# Mutating an antibody Fv against a gamma-glutamylcyclotransferase family protein

The target is a gamma-glutamylcyclotransferase family protein from Gammaproteobacteria.

Target sequence: MAFNLHPHRVAVYGTLKRGRSNHGFLKGARYLGTDRLVTITLYDLGPCPAARMEKSQGVEVEVYAVTPRGLNRLDQLEEHIPRSPERSVYDRKEVGTRHGPAWVYLYNLPVKGFRRIVRGGW

Starting Fv, numbered sequentially along each chain: VH: QVQLVQSGAEVKKPGASVKVSCKASGYDILDYPINWMRQAPGQGLEWMGWIWDSNDLLTYADKFQGRVTFTLDTSISTAYMELSRLRSDDTAVYYCARLPDLSDDLGDYWGQGTLVTVSS VL: DVVMTQSPLSLPVTLGQPASISCRSSQSLLYLGLNNRLHWYLQKPGQSPQLLIYLASDRASGVPDRFSGSGSGTDFTLKISRVEAEDVGVYYCMQKIQLLITFGQGTKLEIK

Predicted starting complex, target first:
Amino acid sequence: MAFNLHPHRVAVYGTLKRGRSNHGFLKGARYLGTDRLVTITLYDLGPCPAARMEKSQGVEVEVYAVTPRGLNRLDQLEEHIPRSPERSVYDRKEVGTRHGPAWVYLYNLPVKGFRRIVRGGW
Amino acid sequence: QVQLVQSGAEVKKPGASVKVSCKASGYDILDYPINWMRQAPGQGLEWMGWIWDSNDLLTYADKFQGRVTFTLDTSISTAYMELSRLRSDDTAVYYCARLPDLSDDLGDYWGQGTLVTVSS
Amino acid sequence: DVVMTQSPLSLPVTLGQPASISCRSSQSLLYLGLNNRLHWYLQKPGQSPQLLIYLASDRASGVPDRFSGSGSGTDFTLKISRVEAEDVGVYYCMQKIQLLITFGQGTKLEIK
């Protein structure tokens, strides 16, 4: 069995994508490719998008293999608070991609009044 | 216990550079960003930026872009801030800090400060 | 970039009396709809700053209950119900969103 230095996969849809403001947080990650996910819908919050586990017509994502330290950095950026779920802005759940199962950060707060993005990207 | 210990006070002439060290203990320096702040005499705190990893993951505040450089030496758990082309208004106490992280540890850890005096 | 404006900048107060410090941001700090990313720090004379209040209203460990924070969006207040001699120092509001930081100018609290 070969060692896997990047045991986690993350599918990103917003500020972490290439050319976006937070892409630097994926430094050291291995780019696996793109996918379109029908299992999530985006909402436009203004400064960033939010994903929800809702059927869509295909939301574009980039999928990366990350180290455990890399995943911890993304959790800090997204303010995922496992010990206080009610204070978490984003939770993460595994979804299927053509590159294997990957974590997606899912917005934990109300989306009423924000524009839905059911196809394409943000 | 987490602790940040900075290098000692420095006196510099205008036009020189200064490099302040910040040695971290009690945690792995790569797990959290090190922030740098400064405070001129009688003035408020001013954020200079942060470094998380080996020159690859860092941010400089706009005011300092082009004059400040952050580096890490992970083998000795030490962060460095270098400020070049010093002017008299760079006289300040410089702090390194690990600030609270809502995802993990709400701890707030500051170095003791390093006075840098720029005078002719 | 977010601008943080404190008032007053100087706050002389009588021991045992209440004190109130205002902080206003140029942009809403109600990050993504629920949490205000506004924190308060105290720098006592000769010391490094220390966290007092986080997320607008939550007291850091060891902070006395005479300190309280309130506000949402762009307007925030730090209150001290009864000022004690040990409360002397400079109070800063600080915003931190996606690891980017802005401090207010500071409010110097003094016993008159």

Everything said here about structures and binding comes from computational prediction, not from measurement.

## 1. H:L30W

Could you tell me whether H:L30W improves the affinity of this binder for the target?

No, predicted affinity drops. In CDR-H1, H:L30 rests against target R69 and makes a backbone hydrogen bond with R73 (H: and L: mark the binder's heavy and light chains, and target residues have no prefix). With tryptophan here, the complex cannot be modelled reliably, so the new contacts are unknown. The ring may be too bulky for this spot. The starting Fv remains the working design, the best so far and the basis for the next candidate.

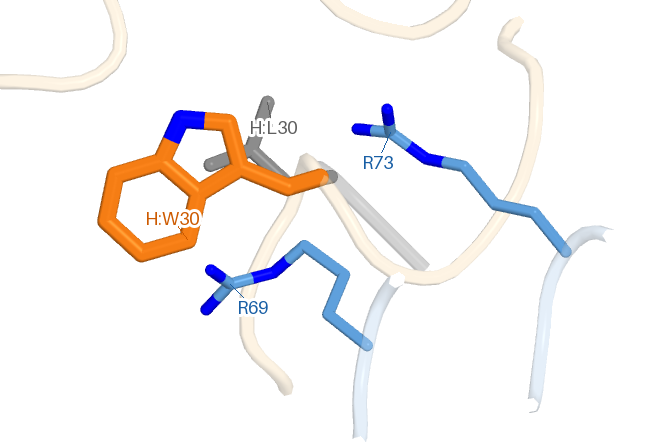
H:L30W beside R69 and R73, with the old side chain in gray, the new one in orange and target residues in blue. In every panel, a dashed line is a polar contact in that particular model; some don't hold up in repeat predictions, and the text doesn't count them.

## 2. H:D31N

What verdict would you give H:D31N for binding the target?

Neutral; predicted binding is about flat. H:D31, in CDR-H1, forms a salt bridge with R69 and a backbone hydrogen bond with Q76. Asparagine hydrogen-bonds to R69 instead, keeps the link to Q76 and adds a backbone hydrogen bond with N72. These polar contacts plausibly make up for the missing charge. The mutation is not kept.

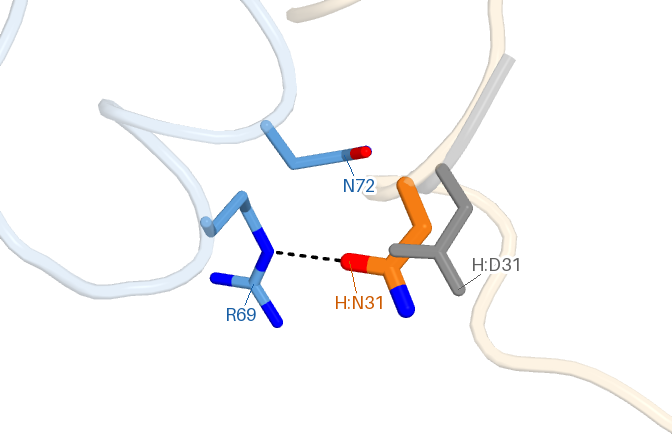
H:D31N with target residues R69 and N72.

## 3. H:L102K

Following H:L102K, how does the binder compare with the working design?

It is predicted to bind worse. H:L102, in CDR-H3, only grazes E79 and I81. Lysine finds no lasting contact, even with the acidic E79. Elsewhere, H:D53 stops packing against R73 and L:Q98 loses its hydrogen bond to N22, which suggests that the change unsettles the wider interface. Leucine stays.

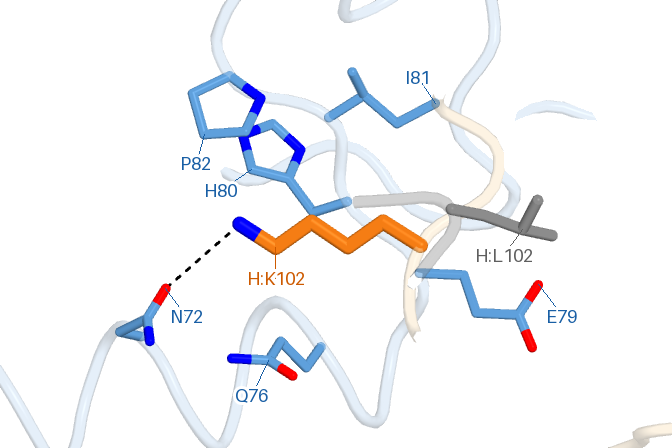
H:L102K with target residues including Q76, E79 and I81.

## 4. H:D28N

Is H:D28N harmful or helpful?

Neither, according to the prediction. The salt bridge between H:D28 of CDR-H1 and R69 gives way to a glancing contact from asparagine. That bridge seems dispensable, perhaps because H:D31 also pairs with R69. The working design is unchanged.

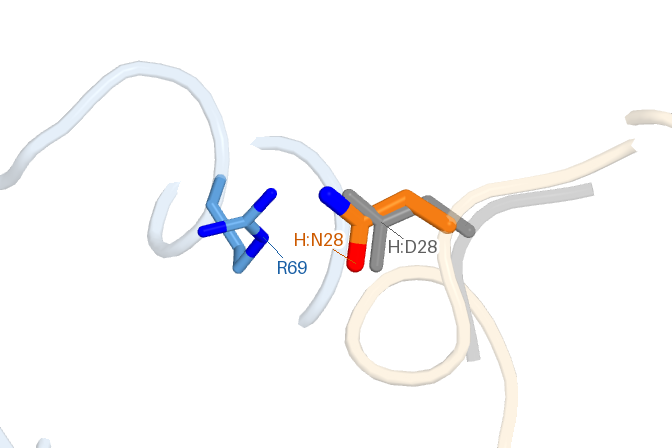
H:D28N with target residue R69.

## 5. H:L30E

Could you check whether H:L30E gives the target a stronger partner than the working design?

No, a roughly equivalent one is predicted. Glutamate lies against R69 as leucine does and adds a salt bridge to it, but the backbone hydrogen bond with R73 disappears. In CDR-H2, H:N55 gains a backbone hydrogen bond with K27 while H:D56 loses its packing there. The gains and losses appear to cancel, and the position seems to accept a flexible side chain more readily than tryptophan. This candidate is set aside.

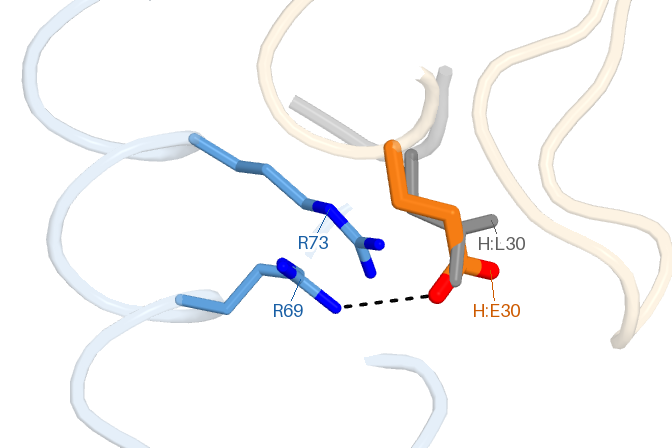
H:L30E with target residues R69 and R73.

## 6. H:D53Q

Does the H:D53Q variant show enhanced affinity over the working design?

No, its predicted affinity is greatly diminished. H:D53, in CDR-H2, sits against the helical residue R73 and forms a salt bridge with it. Glutamine is longer and uncharged, and the candidate has no dependable modelled position on the target. A likely reading is that R73 needs a closely placed negative charge, which polarity alone cannot replace. Aspartate is retained.

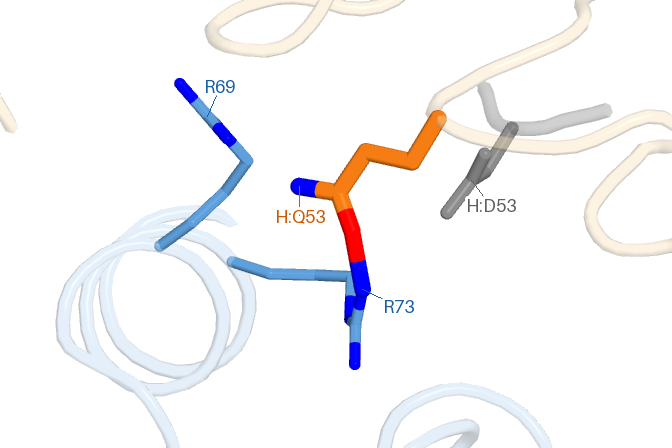
H:D53Q with target residues R69 and R73.

## 7. H:L102H

Can you say whether H:L102H improves the binder's affinity?

No, computed affinity falls. Histidine replaces the CDR-H3 leucine that brushes E79 and I81, and no trustworthy bound arrangement emerges to explain the loss. Taken with the lysine result, this hints that polar side chains suit the position poorly. The working design stands.

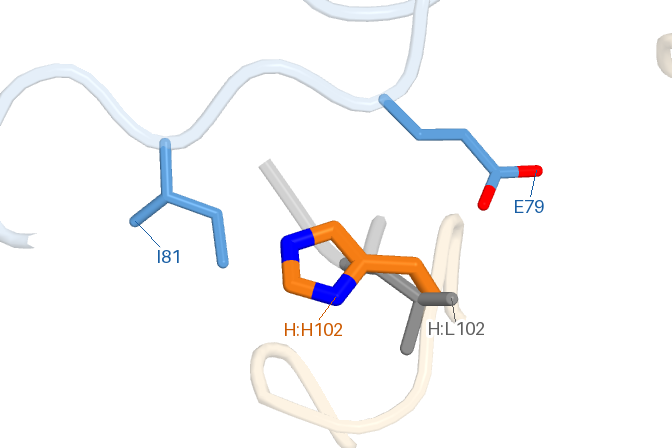
H:L102H with target residues E79 and I81.

## 8. H:L102F

What is your verdict on H:L102F for binding the target?

Neutral; modelled binding hardly moves. Phenylalanine gives up leucine's faint contact with E79 and I81 and makes no persistent one of its own. Nearby, H:S103 gains a backbone hydrogen bond with R87 and H:D104 settles against I81. Meanwhile, H:Y32 and H:D101 lose their packing with Q76, as does L:L32 with C48.

Since phenylalanine is tolerated where lysine and histidine are not, hydrophobic character may matter here, possibly for the shape of the loop. The mutation is not carried forward.

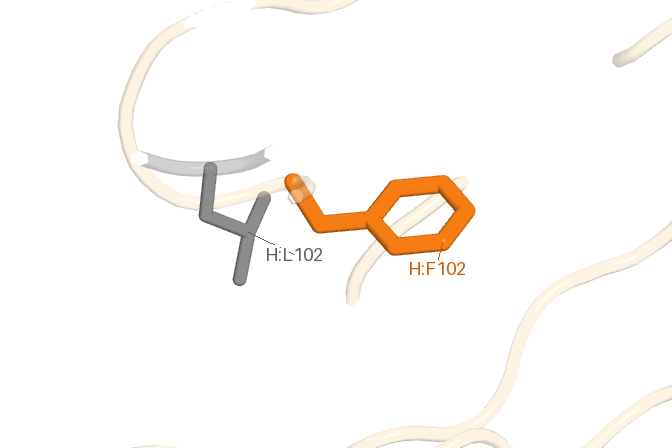
H:L102F, with the old binder superimposed on the new pose and no target residue near enough to draw.

## 9. H:Y32E

After H:Y32E, how does binding compare with that of the working design?

It is predicted to be weaker. The ring of H:Y32, in CDR-H1, leans on Q76, whereas glutamate hydrogen-bonds to that residue. The candidate also loses the backbone hydrogen bond between H:D31 and Q76, the packing of H:D53 against R73 and the hydrogen bond from L:Q98 to N22. The new bond apparently cannot repay these losses, so tyrosine stays.

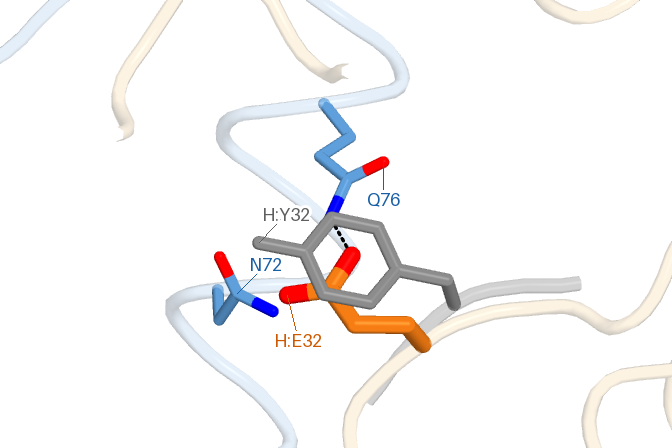
H:Y32E with target residues N72 and Q76.

## 10. H:D53W

Does H:D53W help or harm?

It harms, and badly, in the prediction. Tryptophan cannot reproduce the salt bridge from CDR-H2 to R73, and the binder can no longer be placed on the target with confidence. Bulk may contribute, but the smaller glutamine also fares very poorly, so loss of the short acidic side chain is the simplest shared explanation. The candidate is dropped.

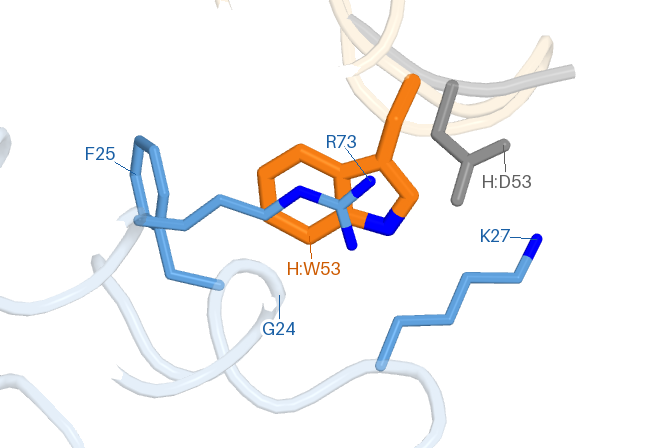
H:D53W with target residues G24, F25, K27 and R73.

## 11. L:L99F

Would you check whether L:L99F gives the target a stronger partner than the working design?

Yes, a stronger partner is predicted. L:L99, in CDR-L3, contacts F25. Phenylalanine keeps that contact and also reaches Q76 and L77, although L:L32 loses its packing against C48. The larger ring probably covers the hydrophobic surface of F25 and L77 more fully, spanning the helices that carry them. L:L99F enters the working design.

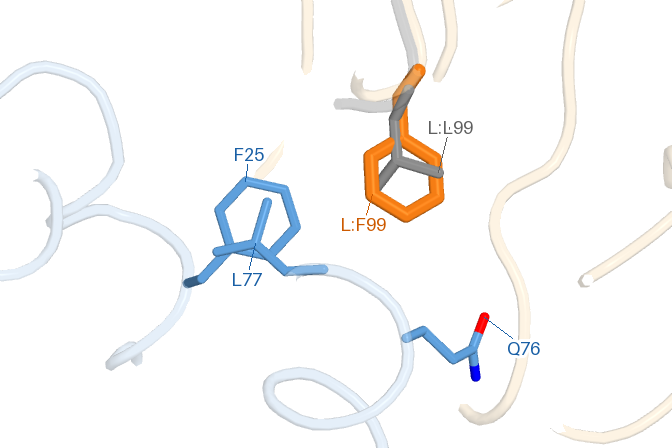
L:L99F with target residues F25, Q76 and L77.

## 12. L:L32G

Does adding L:L32G enhance affinity over the working design?

No, modelled affinity is diminished. In the working design, L:L32 of CDR-L1 nestles against the strand residue Y107 and makes a backbone hydrogen bond with it. Glycine preserves the bond but has no side chain to pack, and L:Q98 loses its hydrogen bond to the L77 backbone.

New contacts appear between H:L102 and I81, and from L:L34 and L:N35 to R87, but they seem insufficient to compensate. Glycine may also loosen the loop. Leucine is kept.

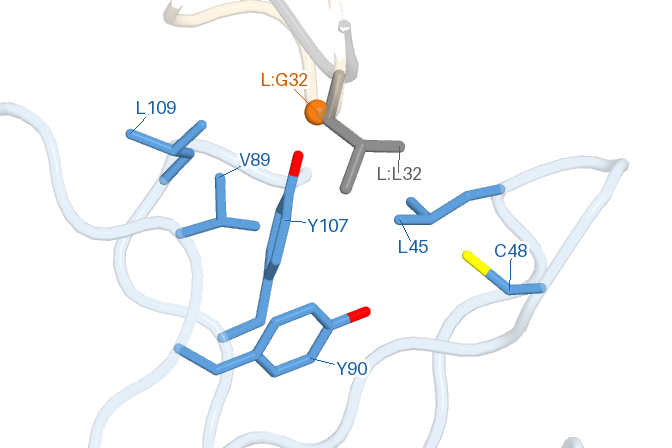
L:L32G with target residues L45, C48, V89, Y90, Y107 and L109.

## 13. L:R37H

Could you tell me whether L:R37H improves affinity for the target?

Yes, predicted affinity improves. L:R37, in CDR-L1, forms a salt bridge with E79, which histidine replaces with a hydrogen bond. L:Y31 now lies against E79, L:L32 regains C48 and H:D104 makes a backbone hydrogen bond with R83, while H:Y32 loses its packing with Q76. The more compact histidine may let the loop fit more closely while still giving E79 a polar partner. L:R37H joins L:L99F in the working design.

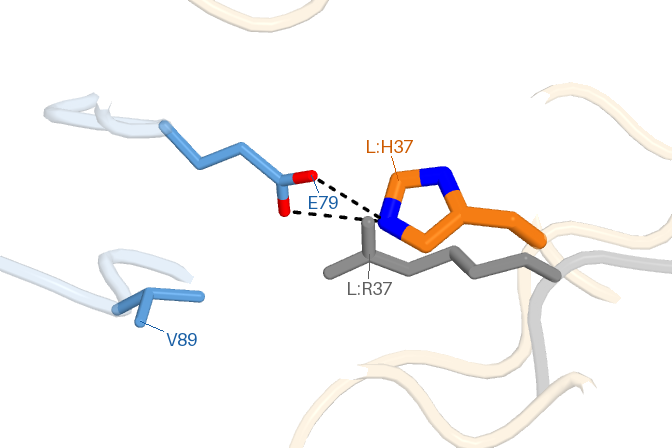
L:R37H with target residues E79 and V89.

## 14. H:L106Q

What verdict does H:L106Q earn for binding the target?

Favourable; computed binding goes up. H:L106, in CDR-H3, only skims R83, and glutamine has no stable contact with the target. Elsewhere, H:Y32 returns to Q76 and H:L102 presses against E79, while H:S103 loses its packing with Q76 and H:D104 its backbone hydrogen bond with R83. These contacts do not clearly explain the gain, though an indirect adjustment of CDR-H3 is possible. The mutation is kept.

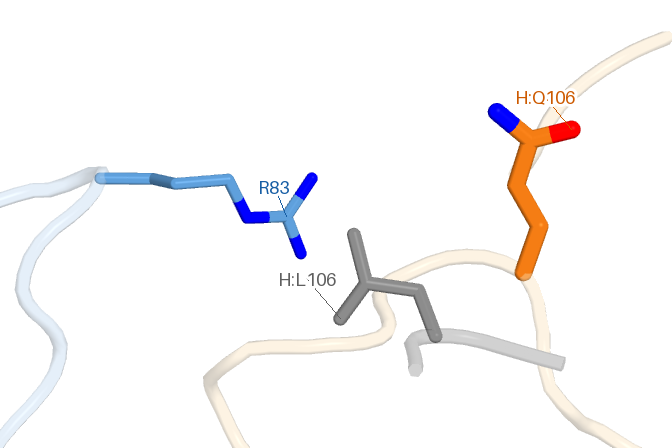
H:L106Q with target residue R83.

## The final design

The best design overall carries L:L99F+L:R37H+H:L106Q. It is predicted to bind far better than the starting Fv, and its interface is modelled with confidence.

Final sequence: VH: QVQLVQSGAEVKKPGASVKVSCKASGYDILDYPINWMRQAPGQGLEWMGWIWDSNDLLTYADKFQGRVTFTLDTSISTAYMELSRLRSDDTAVYYCARLPDLSDDQGDYWGQGTLVTVSS VL: DVVMTQSPLSLPVTLGQPASISCRSSQSLLYLGLNNHLHWYLQKPGQSPQLLIYLASDRASGVPDRFSGSGSGTDFTLKISRVEAEDVGVYYCMQKIQFLITFGQGTKLEIK

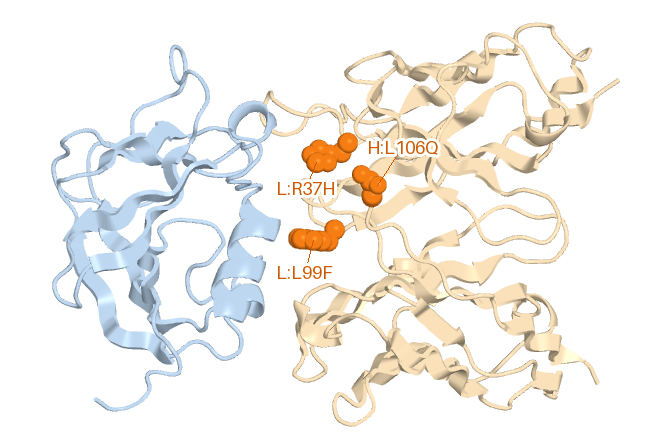
The final complex, with the target in pale blue, the binder in pale orange and the side chains of L:L99F+L:R37H+H:L106Q as orange spheres.

## What this target wants from a binder

The predictions favour acidic residues facing R69 and R73. H:D53, paired with R73, is the most sensitive position tested. The charges facing R69 are more forgiving, as either H:D28 or H:D31 can individually become asparagine.

Around F25, Q76 and L77, the models favour aromatic and hydrophobic side chains, notably L:F99, with H:Y32 beside Q76. H:W50, H:W52 and H:L57 also cover F25, though their importance is untested. In CDR-L1, the preferred residues are leucine at L:32, near C48, V89 and Y107, and a hydrogen-bonding histidine at L:37, facing E79. In CDR-H3, H:102 does best when hydrophobic, while H:106 does better as glutamine than as leucine.

The predictions argue against replacing the aspartate at H:53, and against tryptophan at H:30, glutamate at H:32, lysine or histidine at H:102 and glycine at L:32. An added salt bridge does not by itself raise predicted affinity, so judge each polar contact together with the packing around it.